Q: The target is a CoA-binding domain-containing protein from Bacteroidota: MGKTLIIGASSDTGRYSYLAAQELLAYGHEIELIGRKPDVIFGKKIETQKKDFEDIDTVTLYISDKFQPEYYKYVVSLNPRRVIFNPGTENPEFEELLIQNDIHVEEACTLVMLKTGQY

The starting binder is a nanobody: EVQLLESGGGEVQPGGSLRLSCAASGFTVSSYFMSWYRQAPGKQREWVSTIFTLGITFYAESVKGRFTISRDNAKNTLYLQMSSLRAEDTAVYYCAAANSTDFGGGYPKYWGQGTLVTVKP

Where does it sit?

A: On helices carrying target Y16, E23, L111 and K115, and loops around target R15, Y62 and P87. Numbering is sequential along each chain, not an antibody scheme. All structures and effects here are computed predictions, plausible but untested.

Q: What do binder replacements F to M at position 58 and G to S at position 105 do to the complex?

A: They are predicted to strengthen it, and both stay. In CDR2, M58 keeps target E23, L111 and K115 but loses L19. In CDR3, S105 trades a backbone hydrogen bond to target R15 for packing against I63 and S64. Either could be responsible.

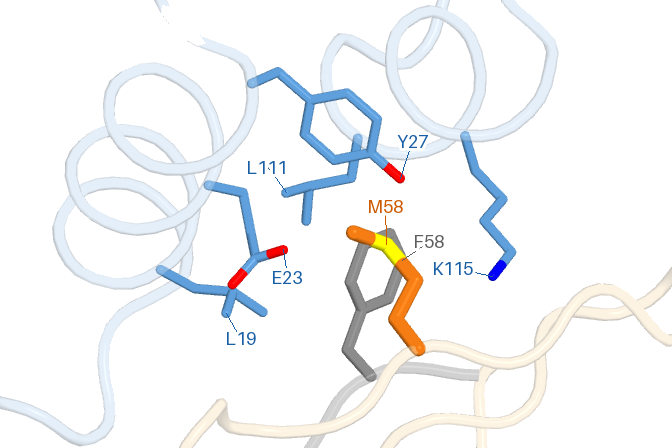
F to M at position 58, old side chain gray and new orange, with target E23, L111 and K115 in blue. Here and below, any dashes link polar atoms that lie close in one sampled model; the text counts only contacts that most of the models share.

Q: Imagine G to A at position 104 and G to V at position 106. How does affinity compare?

A: Predicted affinity is far lower, with no reliable placement. These glycines hydrogen-bond to the backbones of target P87 and Y16; side chains may hinder that close approach.

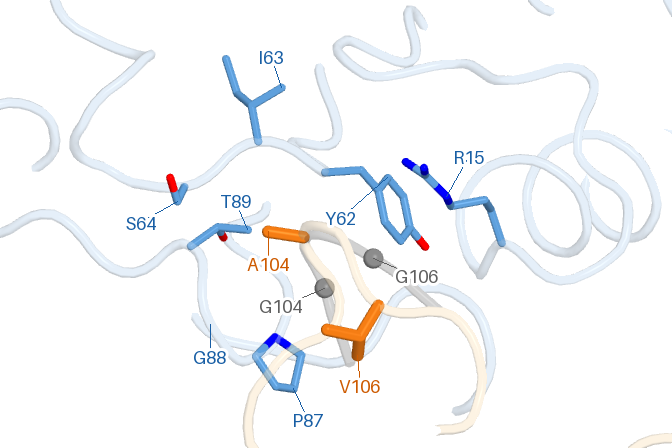
G to A at position 104 and G to V at position 106, near target R15 and P87.

Q: Do M to I at position 58 and S to F at position 100 bring stronger binding?

A: No, modelled binding weakens greatly, and the pose is uncertain. Branched isoleucine may fit poorly against target L111 and K115, or phenylalanine may crowd target P87 and G88, which serine only grazes.

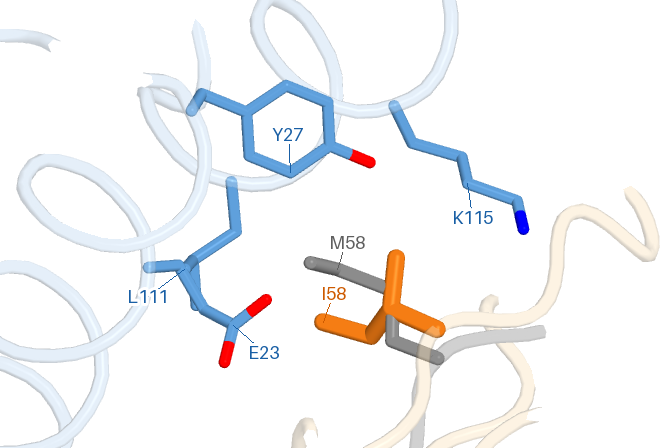
M to I at position 58, near target L111 and K115.

Q: What happens to affinity with D to L at position 102 and S to Y at position 105?

A: It is predicted to fall. D102 hardly reaches target Y16, while tyrosine may be too large for serine's place beside target I63 and S64. Without a dependable pose, that is conjecture.

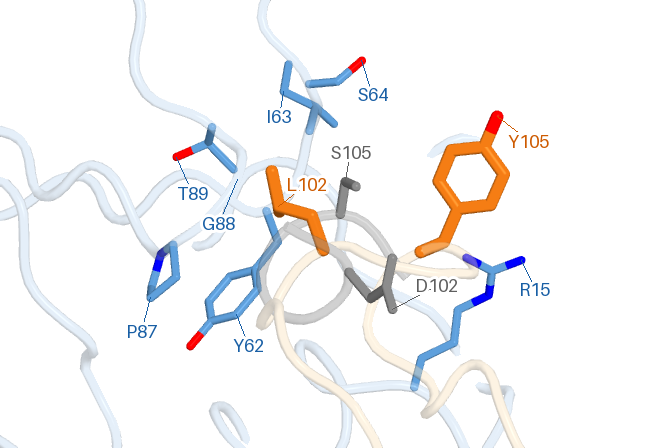
D to L at position 102 and S to Y at position 105, overlaid on the earlier pose near target I63 and S64.

Q: What follows from M to F at position 58, S to P at position 100, T to P at position 101 and G to I at position 104?

A: Decline, in the prediction. F58 loses target E23, and the prolines only skim the surface. I104 gains packing on target Y62, I63, G88 and T89, perhaps too little to repay the lost backbone bond with P87.

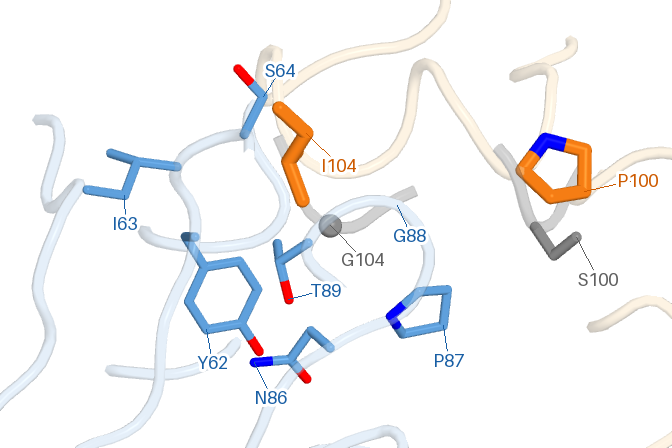
G to I at position 104 and S to P at position 100, near target Y62 and P87.

Q: What do F to W at position 103 and Y to T at position 107 do to the complex?

A: They weaken it in the model. W103 keeps target Y16, P87, C109 and L111, and T107 keeps target G14 and R15. Apart from binder W47 losing target E23, the contacts explain little.

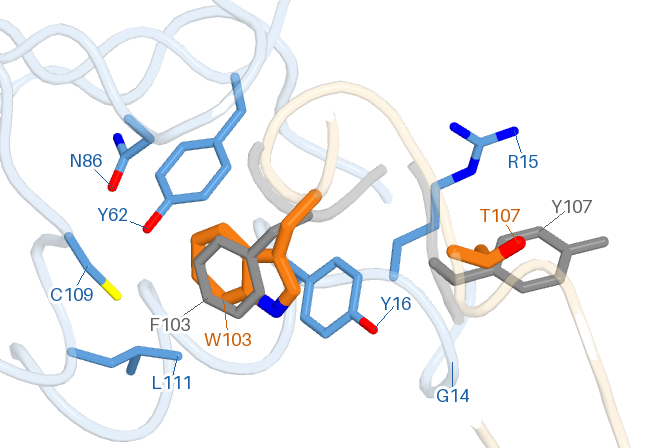
F to W at position 103 and Y to T at position 107, near target R15, Y16 and L111.

Q: Imagine M to Q at position 58, A to F at position 98, S to Q at position 105 and G to V at position 106. How does affinity compare?

A: Computed affinity is much lower, with no trustworthy pose. Binder A98 and G106 both lie against target Y16, where extra bulk may not fit, though the glutamines could also contribute.

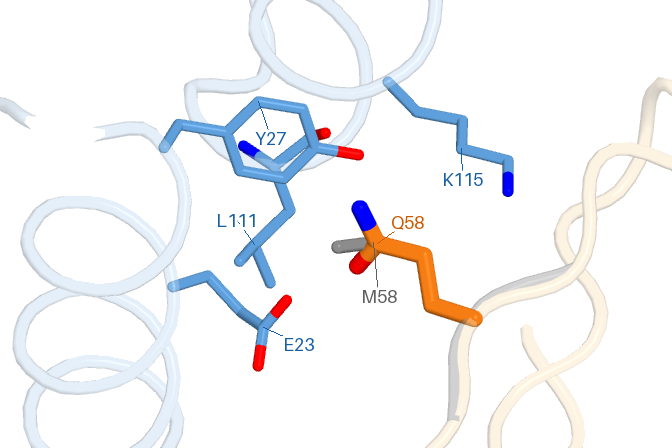
M to Q at position 58, overlaid on the earlier pose near target E23 and K115.

Q: Do F to Y at position 33, S to A at position 100, S to V at position 105 and Y to E at position 107 bring stronger binding?

A: Yes, stronger binding is predicted, making this the best design so far. Y33 and A100 only brush the target. V105 packs against target S64 and G88, and binder T101 gains a backbone bond with that G88. E107's backbone bonds to target Y16, although its charge sits near target D12. The added bonds may outweigh that repulsion.

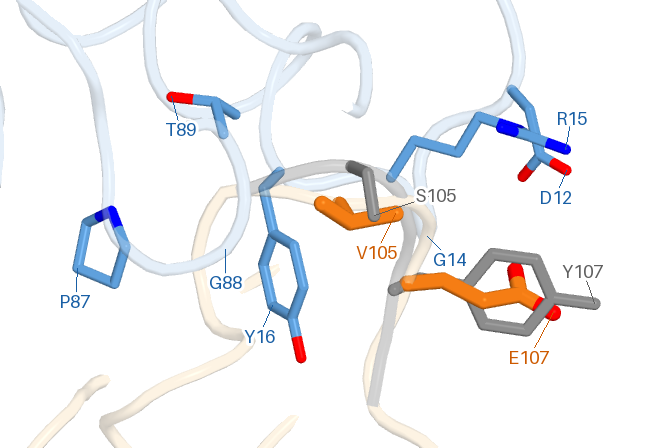
S to V at position 105 and Y to E at position 107, near target D12, Y16 and G88.

Q: What happens to affinity with T to R at position 101 and E to G at position 107?

A: Predicted affinity rises, and both carry forward. The backbone bonds to target G88 and Y16 persist. Glycine gives up packing on target R15 but removes the negative charge beside D12, a plausible benefit that cannot be separated from arginine's effect.

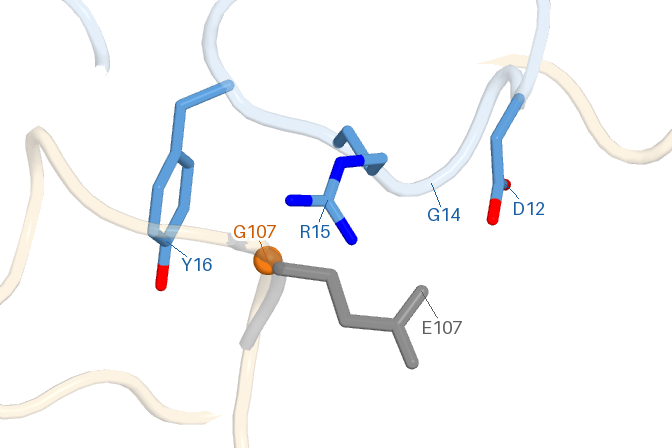
E to G at position 107, near target D12 and Y16.

Q: What follows from T to I at position 53 and G to A at position 104?

A: Decline, as modelled. Position 53 makes no lasting contact either way. A104 keeps the bond with target P87 and adds Y62 and N86, but binder F103 loses target L111 and binder V105 shifts off target G88. The methyl group may displace its neighbours.

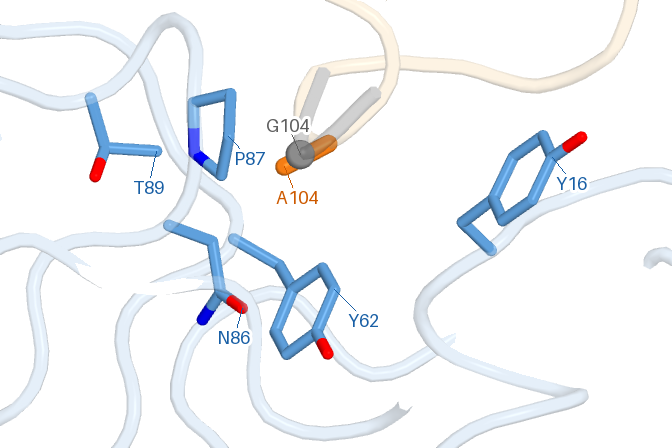
G to A at position 104, near target Y62, N86 and P87.

Q: What do D to Y at position 102, F to V at position 103, G to W at position 104 and V to Q at position 105 do to the complex?

A: They are expected to weaken it greatly. Y102 stays peripheral, the shorter V103 loses target C109 and L111, and Q105 leaves target G88. W104's new contacts with target S64, G88 and T89 apparently cannot compensate.

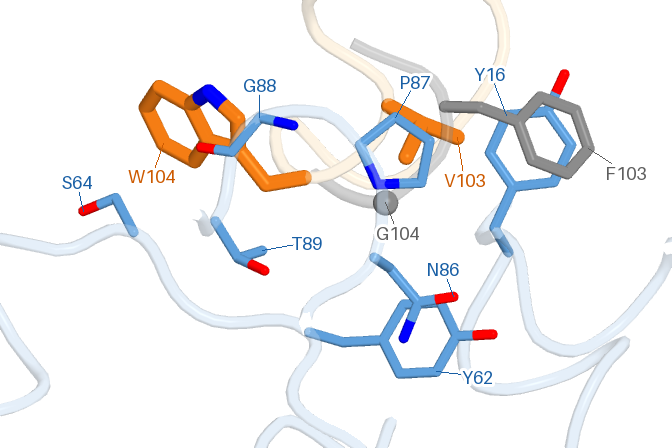
F to V at position 103 and G to W at position 104, near target Y16 and G88.

Q: Imagine a variant with I to V at position 56 and V to S at position 105. How does affinity compare?

A: It is predicted to be far lower. V56 still touches target K115, while S105 exchanges packing on target G88 for a backbone bond to R15. That packing may help seat the loop.

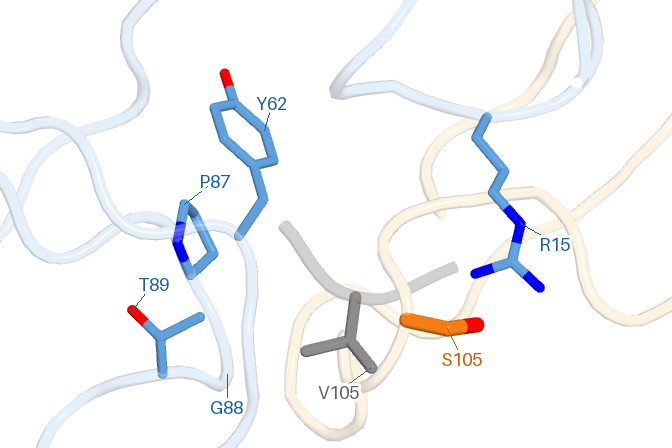
V to S at position 105, near target R15 and G88.

Q: Do I to V at position 56 and G to A at position 104 bring stronger binding?

A: No, computed binding weakens. V56 adds target T116 and A104 meets target Y62 and N86, but again binder F103 loses target L111 and binder V105 loses target G88. The repetition suggests alanine disturbs the loop.

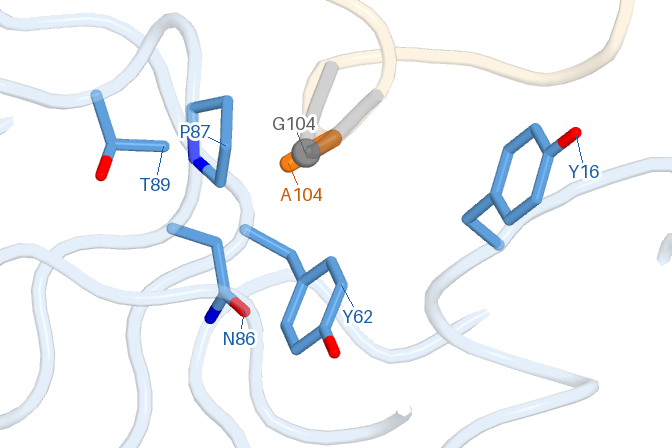
G to A at position 104, near target Y62 and N86.

Q: What happens to affinity with M to F at position 58 and V to G at position 105?

A: Predicted affinity falls sharply. F58 lacks methionine's contact with target Y27, G105 trades target G88 for a backbone bond to R15, and binder F103 loses target L111. Flexible methionine may suit these helices better than a rigid ring.

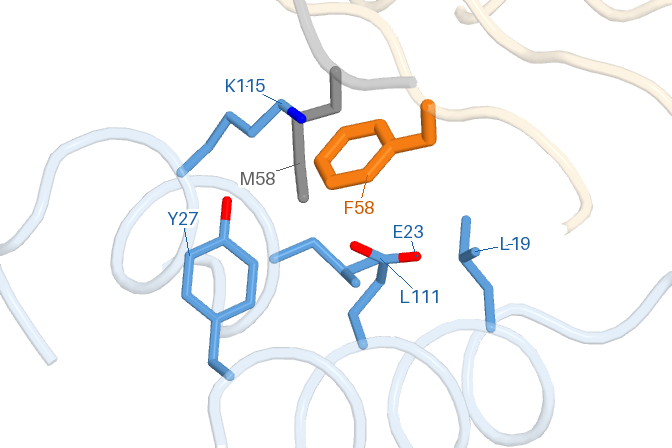
M to F at position 58, near target E23 and Y27.

Q: What follows from S to T at position 31, M to F at position 58, A to K at position 100 and G to E at position 107?

A: Decline, predicted to be steep. No credible pose emerges to explain it, but this variant gives up methionine's packing and could restore repulsion with target D12.

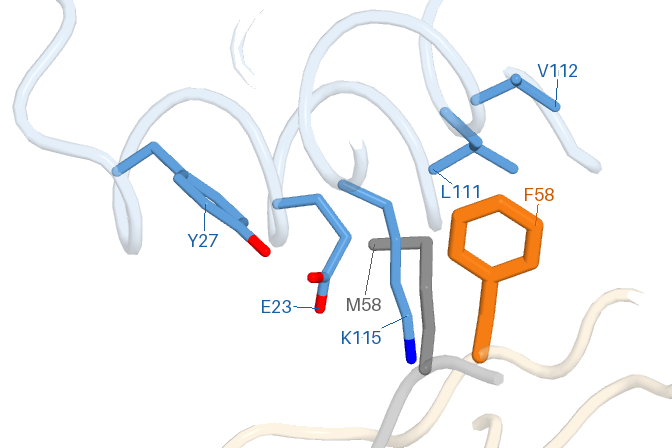
M to F at position 58, near target Y27 and L111.

Q: What do I to R at position 56 and P to N at position 108 do to the complex?

A: They weaken the modelled complex. R56 moves from target K115 to T116, perhaps avoiding the like charge. N108 hydrogen-bonds to target G14 but loses proline's packing against the ring of target Y16.

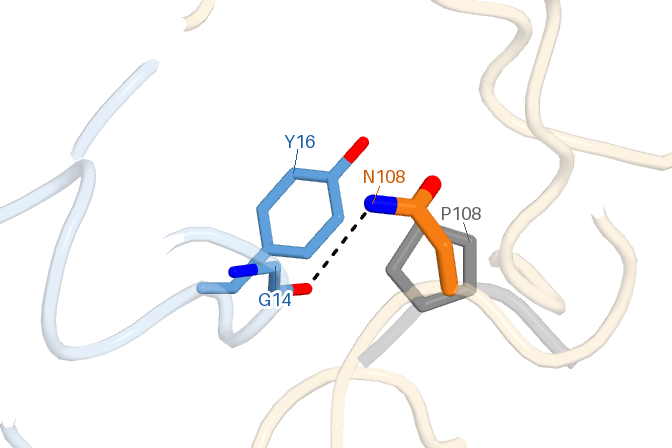
P to N at position 108, near target G14 and Y16.

Q: Imagine T to I at position 53, M to L at position 58, N to S at position 99 and A to R at position 100. How does affinity compare?

A: Expected affinity is lower. Positions 53 and 99 stay off the interface. R100 gains a salt bridge with target E90, but L58 loses target E23 and Y27, and binder R101 and V105 both release target G88, which probably costs more.

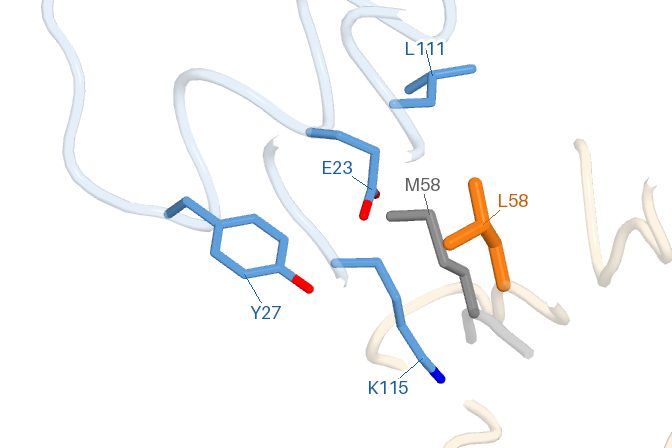
M to L at position 58, near target E23 and Y27.

Q: Which design is best overall?

A: The one carrying Y33, M58, A100, R101, V105 and G107, predicted to bind far better than the start, with a confidently modelled interface: EVQLLESGGGEVQPGGSLRLSCAASGFTVSSYYMSWYRQAPGKQREWVSTIFTLGITMYAESVKGRFTISRDNAKNTLYLQMSSLRAEDTAVYYCAAANARDFGVGGPKYWGQGTLVTVKP

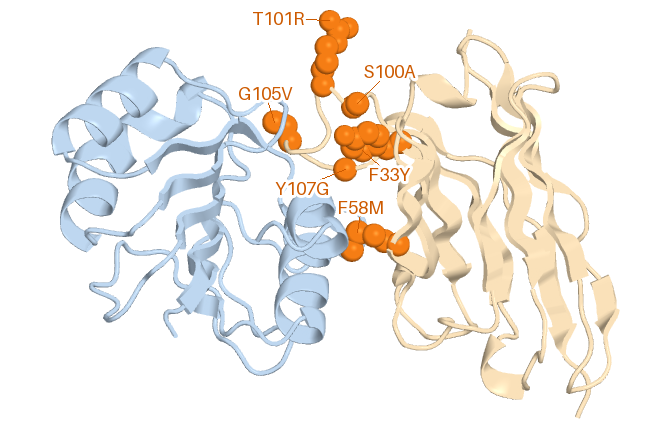
The final complex, target pale blue and binder pale orange, with side chains changed from the start as orange spheres.

Q: What does this target want from a binder?

A: The predictions favor a CDR3 that hydrogen-bonds through its backbone: positions 101 and 104 to target G88 and P87, and positions 106 and 107 to target Y16. Glycine suits 104, 106 and 107. Around these bonds they favor well-sized nonpolar side chains: F103 spanning target Y16, P87, C109 and L111, V105 against target G88, and P108 against target Y16. In CDR2, they favor I56 beside target K115 and flexible M58 reaching target E23, Y27, L111 and K115.

Since replacements always come in groups, individual preferences are inferences. The predictions argue against added bulk at 104 or 106, resizing 103, negative charge near target D12, and new contacts gained at the expense of those with target G88 and L111.